# Fitting a nanobody to a Morganellaceae bacteriophage protein

The binder covers a surface where leucine and valine side chains from the target's strands lie beside loops bearing a mix of hydrophobic and polar residues. The target is a bacteriophage protein from Morganellaceae, possibly one domain of it, and the binder is a nanobody.

Target sequence: MLVEITLSPIPNQTTSFTIGTDLIDLTLESRLGNIFATVQKNGEYLVCNRICRNLSYICRWLVFVDIEGNTDPQYTGLGSRYKLVWNDEI

Starting nanobody: EVQLVESGGGLVQPGGSLTLSCAASGFVSINDIMAWYRQAPGKKRELVAAIFGKGSTIYMDSVKGRFTISRDNAKNSVYLQMNSLRAEDTAVYYCARHDFSPGEKDSWGQGTLVTVSS

Predicted starting complex, target first:
Amino acid sequence: MLVEITLSPIPNQTTSFTIGTDLIDLTLESRLGNIFATVQKNGEYLVCNRICRNLSYICRWLVFVDIEGNTDPQYTGLGSRYKLVWNDEI
Amino acid sequence: EVQLVESGGGLVQPGGSLTLSCAASGFVSINDIMAWYRQAPGKKRELVAAIFGKGSTIYMDSVKGRFTISRDNAKNSVYLQMNSLRAEDTAVYYCARHDFSPGEKDSWGQGTLVTVSS
Repeated sequence: MLVEITLSPIPNQTTSFTIGTDLIDLTLESRLGNIFATVQKNGEYLVCNRICRNLSYICRWLVFVDIEGNTDPQYTGLGSRYKLVWNDEI
Repeated sequence: EVQLVESGGGLVQPGGSLTLSCAASGFVSINDIMAWYRQAPGKKRELVAAIFGKGSTIYMDSVKGRFTISRDNAKNSVYLQMNSLRAEDTAVYYCARHDFSPGEKDSWGQGTLVTVSS
């Protein structure tokens, strides 16, 4: 099942969400036209400062999708053109 | 290295249907995301549909309800059923494999032309 994660179109943000019983903490940081992700699951770091690419998993379940083309996410398009999805079917 | 070969393109009237096929040679992980893109002359390549390894799908808004992406992992193949075709669907359609492994290169086919015209 694909779950869309709500994001704001701002350069830096931290958000938390629950998938089943798991608490996910996500930090997104924009640097020089790239977005870098740090992800914790129940307090355990899964990735630190992982560069985000279109349709390439940030970590096992989490991936950005450019719904218009094949470009990497930019903060101005977060939550619209660039959707972050959690795929629990892996 | 994975090679992708598209087929099934052609000339079709508005309202018609076509099925595109994409055959992969080489290893494709069930975790790879497979997709169809299209590019009309003078326009940017756009996502048409994507399919995840266990069958979840994403479609561009203009094709929802008309196009269906499907994946046969045993045959290493991806399909695009296109119904109710419109002139605006005219483009070269490309099959793509988005590698599950971070940092690995994606694979692209050579494309198949779909022309929707009276």

Numbering is sequential along each chain, not by an antibody scheme. All structures and effects on binding here are computed, so they are plausible estimates rather than measurements.

The nanobody uses its three variable loops, CDR1, CDR2 and CDR3, along with part of its framework. Each variant is made from and compared with the working design, the best so far, which at first is the starting nanobody.

## The variable loops and the hydrophobic surface

Binder Ile33 in CDR1 rests against target Leu55 and Tyr57, and Phe100 in CDR3 shares that tyrosine. What does Ile33→Thr + Phe100→Val do?

Computed binding goes down sharply. Thr33 still meets Leu55 and hydrogen-bonds to its backbone, but Val100 only grazes target Ser56, and binder Leu47 loses its backbone hydrogen bond with target Glu68. Neither smaller side chain packs against Tyr57, which is a likely cost.

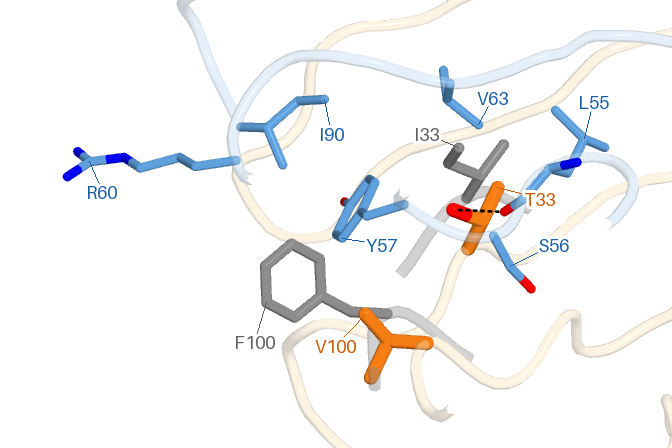
Ile33→Thr + Phe100→Val near target Leu55 and Tyr57, with old side chains gray, new ones orange and target residues blue. The close-ups each come from a single predicted structure, whose polar contacts are dashed; a bond that most other predictions lack is treated as absent in the text.

In CDR2, binder Ser56 contacts target Leu2 and hydrogen-bonds to Glu89, while Asp99 in CDR3 brushes target Leu55. How does Ser56→Tyr + Asp99→Ile fare?

The pair is computed to be strongly unfavorable. Tyr56 lies against target Leu2 and Val85 without the hydrogen bond, Ile99 finds no lasting contact, and binder Ile58 loses Leu2. The ring may crowd a spot that suits serine.

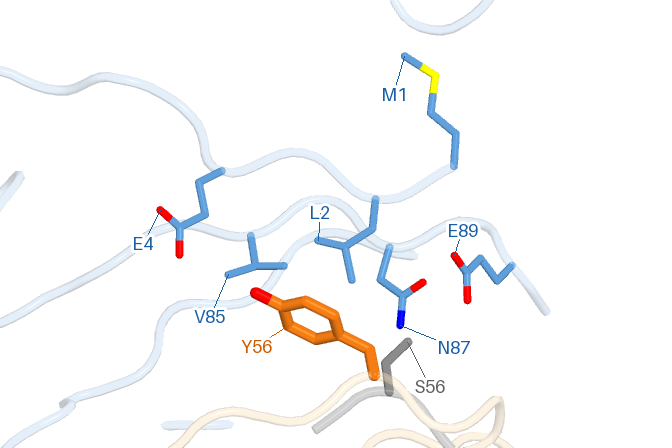
Ser56→Tyr near target Leu2, Val85 and Glu89.

What happens with Thr57→Ile, at a CDR2 residue that only skims target Leu2?

Computed binding stays about level, and threonine is retained. Isoleucine touches Leu2 just as lightly, so this side chain probably contributes little to the interface.

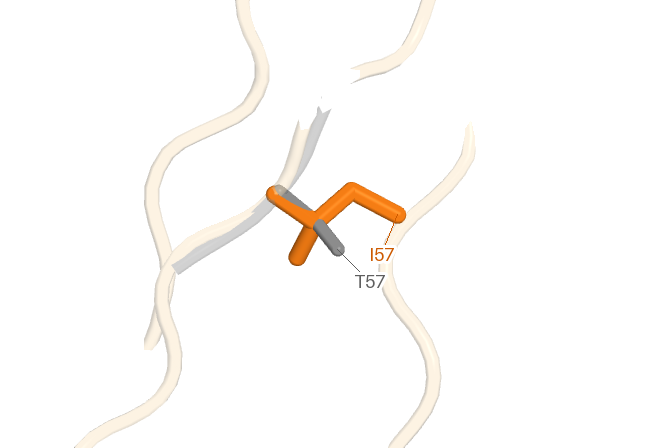
Thr57→Ile, with no target residue close enough to draw.

Its CDR2 neighbor Ile58 sits on target Leu2 and Val65. What is the effect of Ile58→Met?

There is little change in computed binding, so isoleucine stays. Methionine keeps both contacts and reaches target Val85, suggesting that this strand surface accepts either hydrophobic side chain.

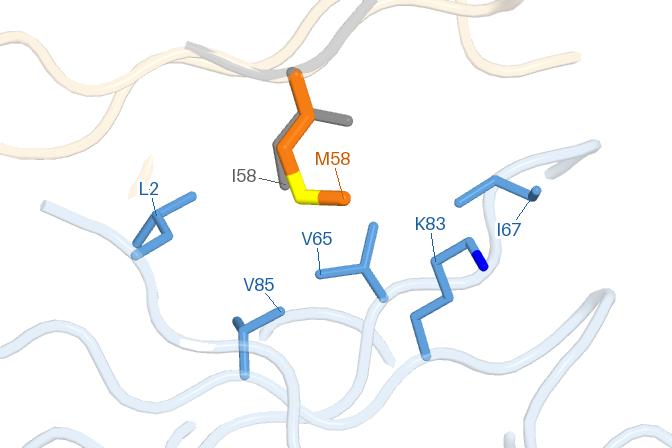
Ile58→Met beside target Leu2, Val65 and Val85.

Binder Ser56 engages target Leu2 and Glu89, and His98 in CDR3 leans on target Leu55. What follows from Ser56→Lys + His98→Leu?

Computed binding falls steeply. The nanobody cannot be placed reliably on the target, so no contacts explain the loss or show which mutation causes it.

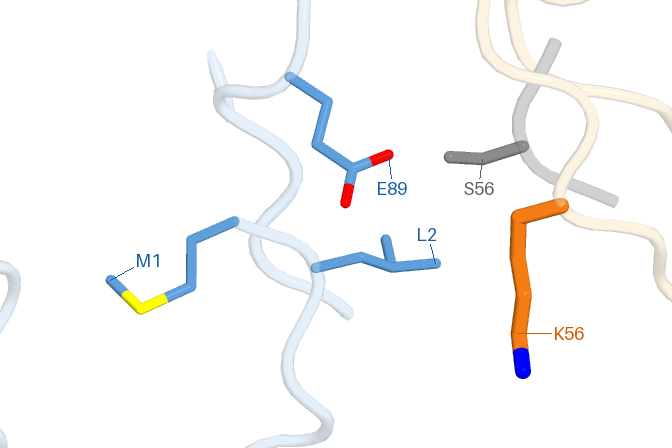
Ser56→Lys with target Met1, Leu2 and Glu89.

Ile33→Met + Ser56→Leu replaces the binder's isoleucine on target Leu55 and Tyr57 and its serine at target Leu2 and Glu89. Which way does computed binding move?

It goes far down, and the nanobody shifts. Met33 now meets target Val65, Leu56 meets target Leu2 and Val85, and binder Asn31 picks up target Asn87 and Glu89. Framework Tyr37 loses target Asn70, and Leu47 its bond to Glu68, so the new contacts apparently fail to repay the old.

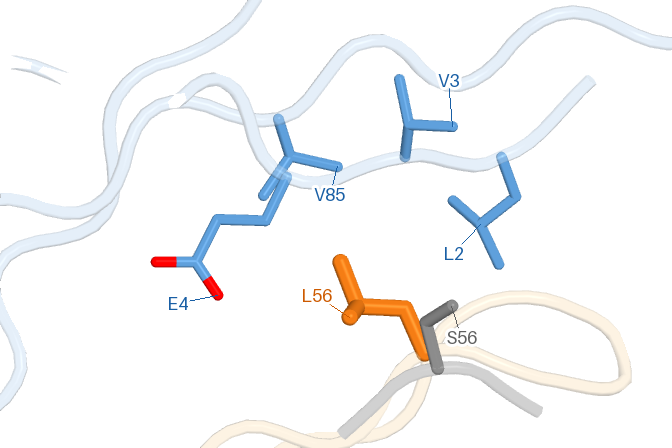
Ser56→Leu near target Leu2 and Val85, with the old binder laid onto the new pose.

## CDR2 and the ends of the target chain

Binder Phe52 nestles among target Leu2, Val63 and Asn87, near binder Ser56 and its bond to Glu89. How does Phe52→Tyr + Ser56→His compare?

This variant is computed to be much less favorable, with no dependable bound arrangement. A hydroxyl in largely hydrophobic surroundings could be costly, as could bulk at position 56, but the effects cannot be separated.

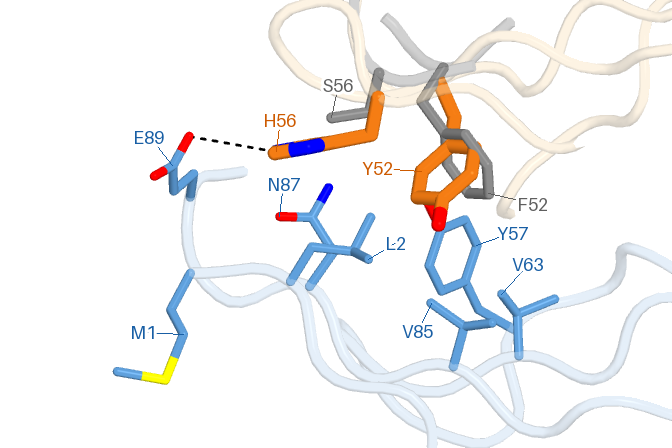
Phe52→Tyr + Ser56→His among target Leu2, Val63, Asn87 and Glu89.

Binder Lys54 lies along target Glu89 and hydrogen-bonds to its backbone, while binder Ile33 covers Leu55 and Tyr57. What comes of Ile33→Phe + Lys54→Tyr?

Computed binding drops a long way. The variant's position on the target is uncertain, so poor accommodation of the aromatic rings is only a guess.

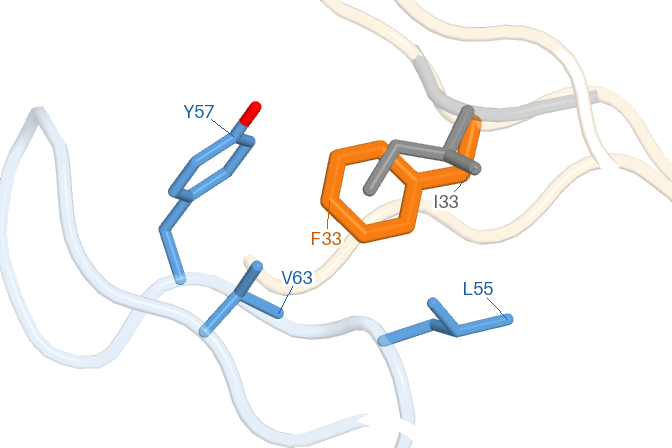
Ile33→Phe near target Leu55, Tyr57 and Val63, with the variant laid onto the earlier design's pose.

Binder Gly53 has no stable target contact, whereas Lys54 holds target Glu89. What does Gly53→Ala + Lys54→Gly bring?

Computed binding goes up, and this becomes the working design. Gly54 hardly reaches Glu89, but the Ala53 backbone hydrogen-bonds to target Asn87. Binder Phe52 trades Asn87 for Leu55, and binder Ser56 bonds to the backbone of target Met1. Moving the flexible glycine along by one position may let the loop settle better, though neither mutation is tested alone.

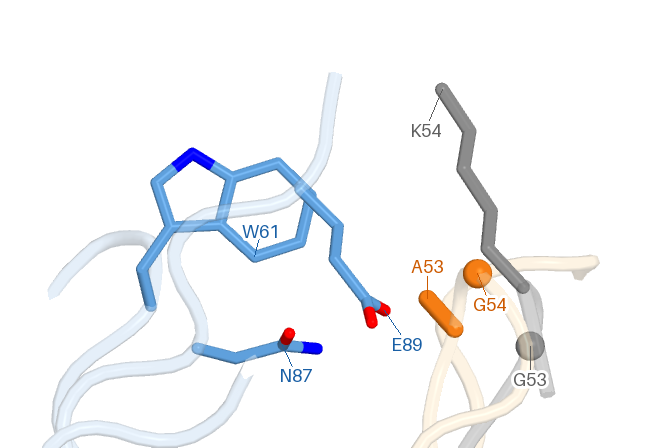
Gly53→Ala + Lys54→Gly beside target Trp61, Asn87 and Glu89.

With binder Ala53 bonded to target Asn87, and Asp99 grazing target Leu55 and Ser56, how does Ala53→Val + Asp99→Glu perform?

The pair is computed to be roughly neutral and is not carried forward. Val53 preserves the bond, presumably because it comes from the backbone, and Glu99 has no consistent partner.

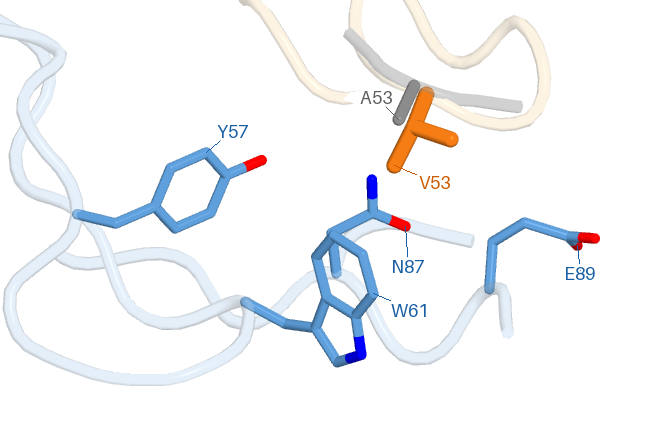
Ala53→Val near target Tyr57, Trp61 and Asn87.

Binder Gly54 just reaches target Glu89, and His98 rests on target Leu55. What is the result of Gly54→His + His98→Ile?

Computed binding goes down heavily, leaving no trustworthy placement. As in the earlier variant containing Leu98, losing the histidine may matter, but so may losing glycine's flexibility.

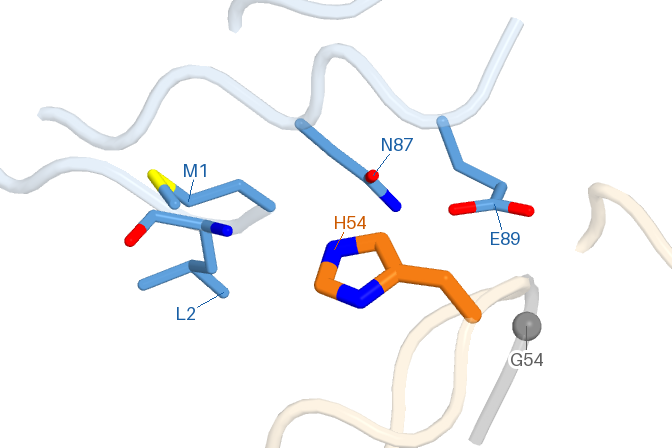
Gly54→His with target Met1, Leu2, Asn87 and Glu89.

## CDR3 and CDR2 on either side of the site

Pro102 in CDR3 lies against target Arg50. How does Pro102→Leu turn out?

It is computed to be unfavorable. Leucine keeps Arg50 and adds target Ile51 and Arg53, and binder Tyr37 gains a hydrogen bond to target Asn70. These contacts do not explain the decline; perhaps proline's rigidity supports the loop.

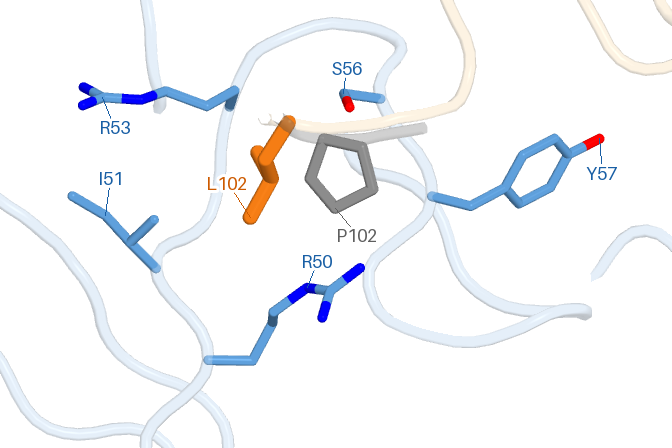
Pro102→Leu beside target Arg50, Ile51 and Arg53.

Binder Ser56 now touches target Leu2 and hydrogen-bonds to Glu89 and the Met1 backbone. What does Ser56→Thr do?

Computed binding goes down. Threonine retains Leu2 and Glu89 but loses Met1. The binder also gives up the contacts of Phe52 with Leu55, Ala53 with Asn87 and Ile58 with Leu2, although CDR3 gains hydrogen bonds. Even one added methyl group seems to unsettle CDR2, consistent with the results for all the bulkier replacements here.

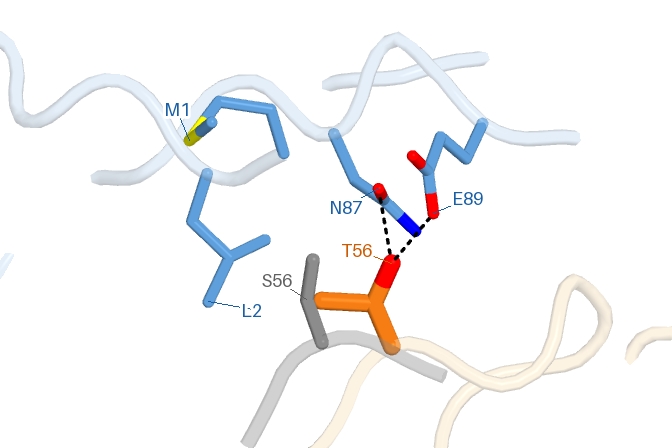
Ser56→Thr near target Met1, Leu2 and Glu89.

Binder Phe100 presses against target Tyr57. Where does Phe100→Tyr lead?

The mutation is computed to be favorable and joins the working design. Tyr100 keeps the same partner, so the contacts offer no clear explanation. Its hydroxyl may suit the polar surroundings near target Arg60.

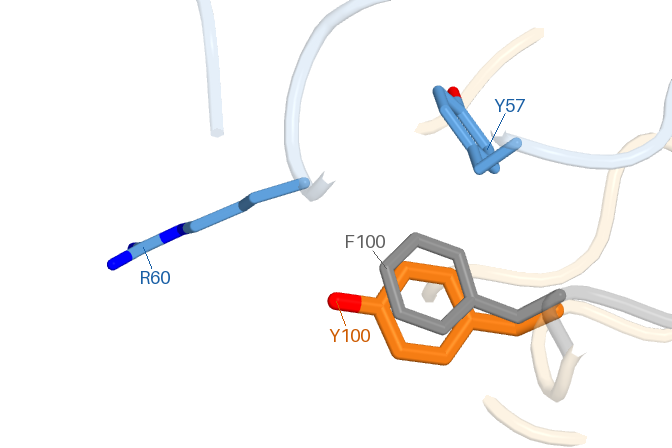
Phe100→Tyr beside target Tyr57 and Arg60.

Binder Phe52 now spans target Leu2 and Leu55, and binder His98 also meets Leu55. What happens with Phe52→Asp + His98→Ile?

A large fall in computed binding follows, and no reliable complex emerges. Placing a charge against two leucines is probably costly, though the loss of His98 may share the blame.

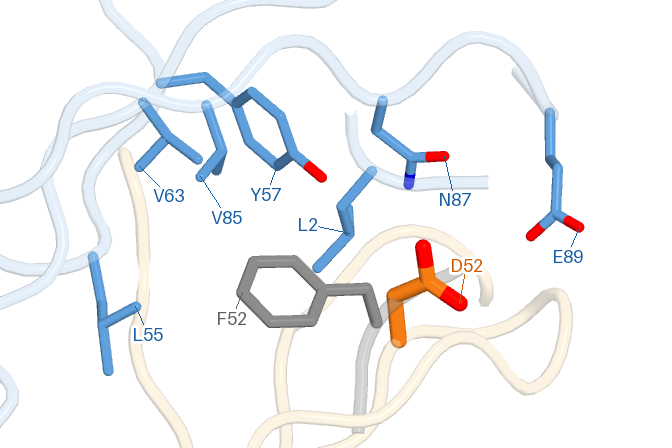
Phe52→Asp near target Leu2, Leu55 and Val63, with the variant laid onto the earlier design's pose.

## The rim of the interface

Neither Ile30 in CDR1 nor Asp99 in CDR3 steadily contacts the target in the working design. How does Ile30→Ser + Asp99→Pro fare?

Computed binding rises, and both mutations are kept. Neither new residue makes a lasting contact, and binder Ser56 loses its bond to target Met1, so contacts do not account for the gain. Proline might stiffen CDR3, or serine might suit an exposed position.

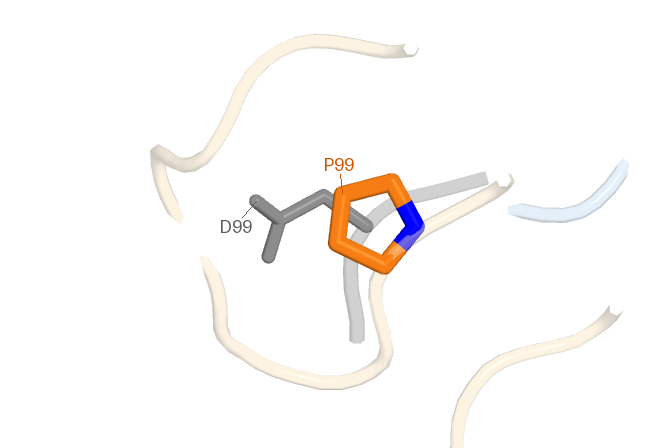
Asp99→Pro, with no target residue near enough to show.

What about Gly54→Leu, at the CDR2 glycine that only brushes target Glu89?

Computed binding goes down, so glycine stays. Leucine settles against Glu89, but binder Phe52 loses target Val65, Ala53 loses target Ile90, and Tyr100 loses a hydrogen bond to the target's Arg60 backbone, all present in the working design by now. A side chain here probably alters how the loops sit.

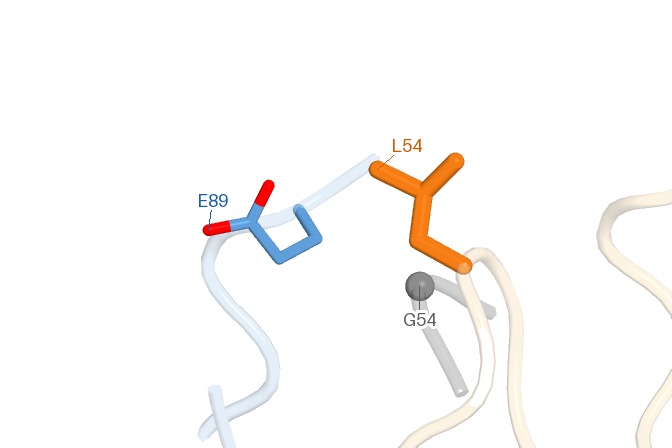
Gly54→Leu beside target Glu89.

## The whole interface

The best design carries Ile30→Ser + Gly53→Ala + Lys54→Gly + Asp99→Pro + Phe100→Tyr. Its computed binding is far above that of the start, and its interface is predicted with confidence.

Final nanobody: EVQLVESGGGLVQPGGSLTLSCAASGFVSSNDIMAWYRQAPGKKRELVAAIFAGGSTIYMDSVKGRFTISRDNAKNSVYLQMNSLRAEDTAVYYCARHPYSPGEKDSWGQGTLVTVSS

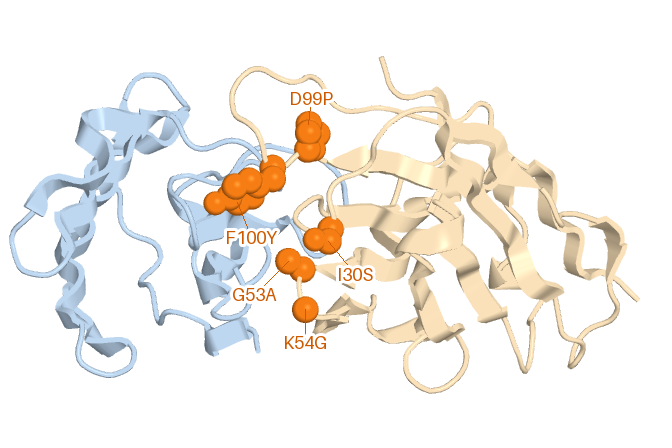
The final complex, with the target pale blue, the binder pale orange and side chains that differ from the start as orange spheres.

The predictions favor hydrophobic cover for target Leu2, Leu55, Tyr57 and Val65, supplied by binder Ile33, Phe52 and Ile58, with methionine tolerated at 58 and His98 adding contact with Leu55. They prefer tyrosine at binder position 100, where it meets target Tyr57, Arg60 and Ile90. Framework Tyr37 and Trp108 rest on target Asn70, and Leu47 holds target Ile67 and Glu68, though no variant tests these positions.

In CDR2, the predictions favor alanine or valine at 53, glycine at 54 and serine at 56. Elsewhere they favor keeping Pro102 and taking Ser30 together with Pro99. They argue against bulk at 54 or 56 and, on the weaker evidence of paired mutations, against replacing Ile33, Phe52 or His98.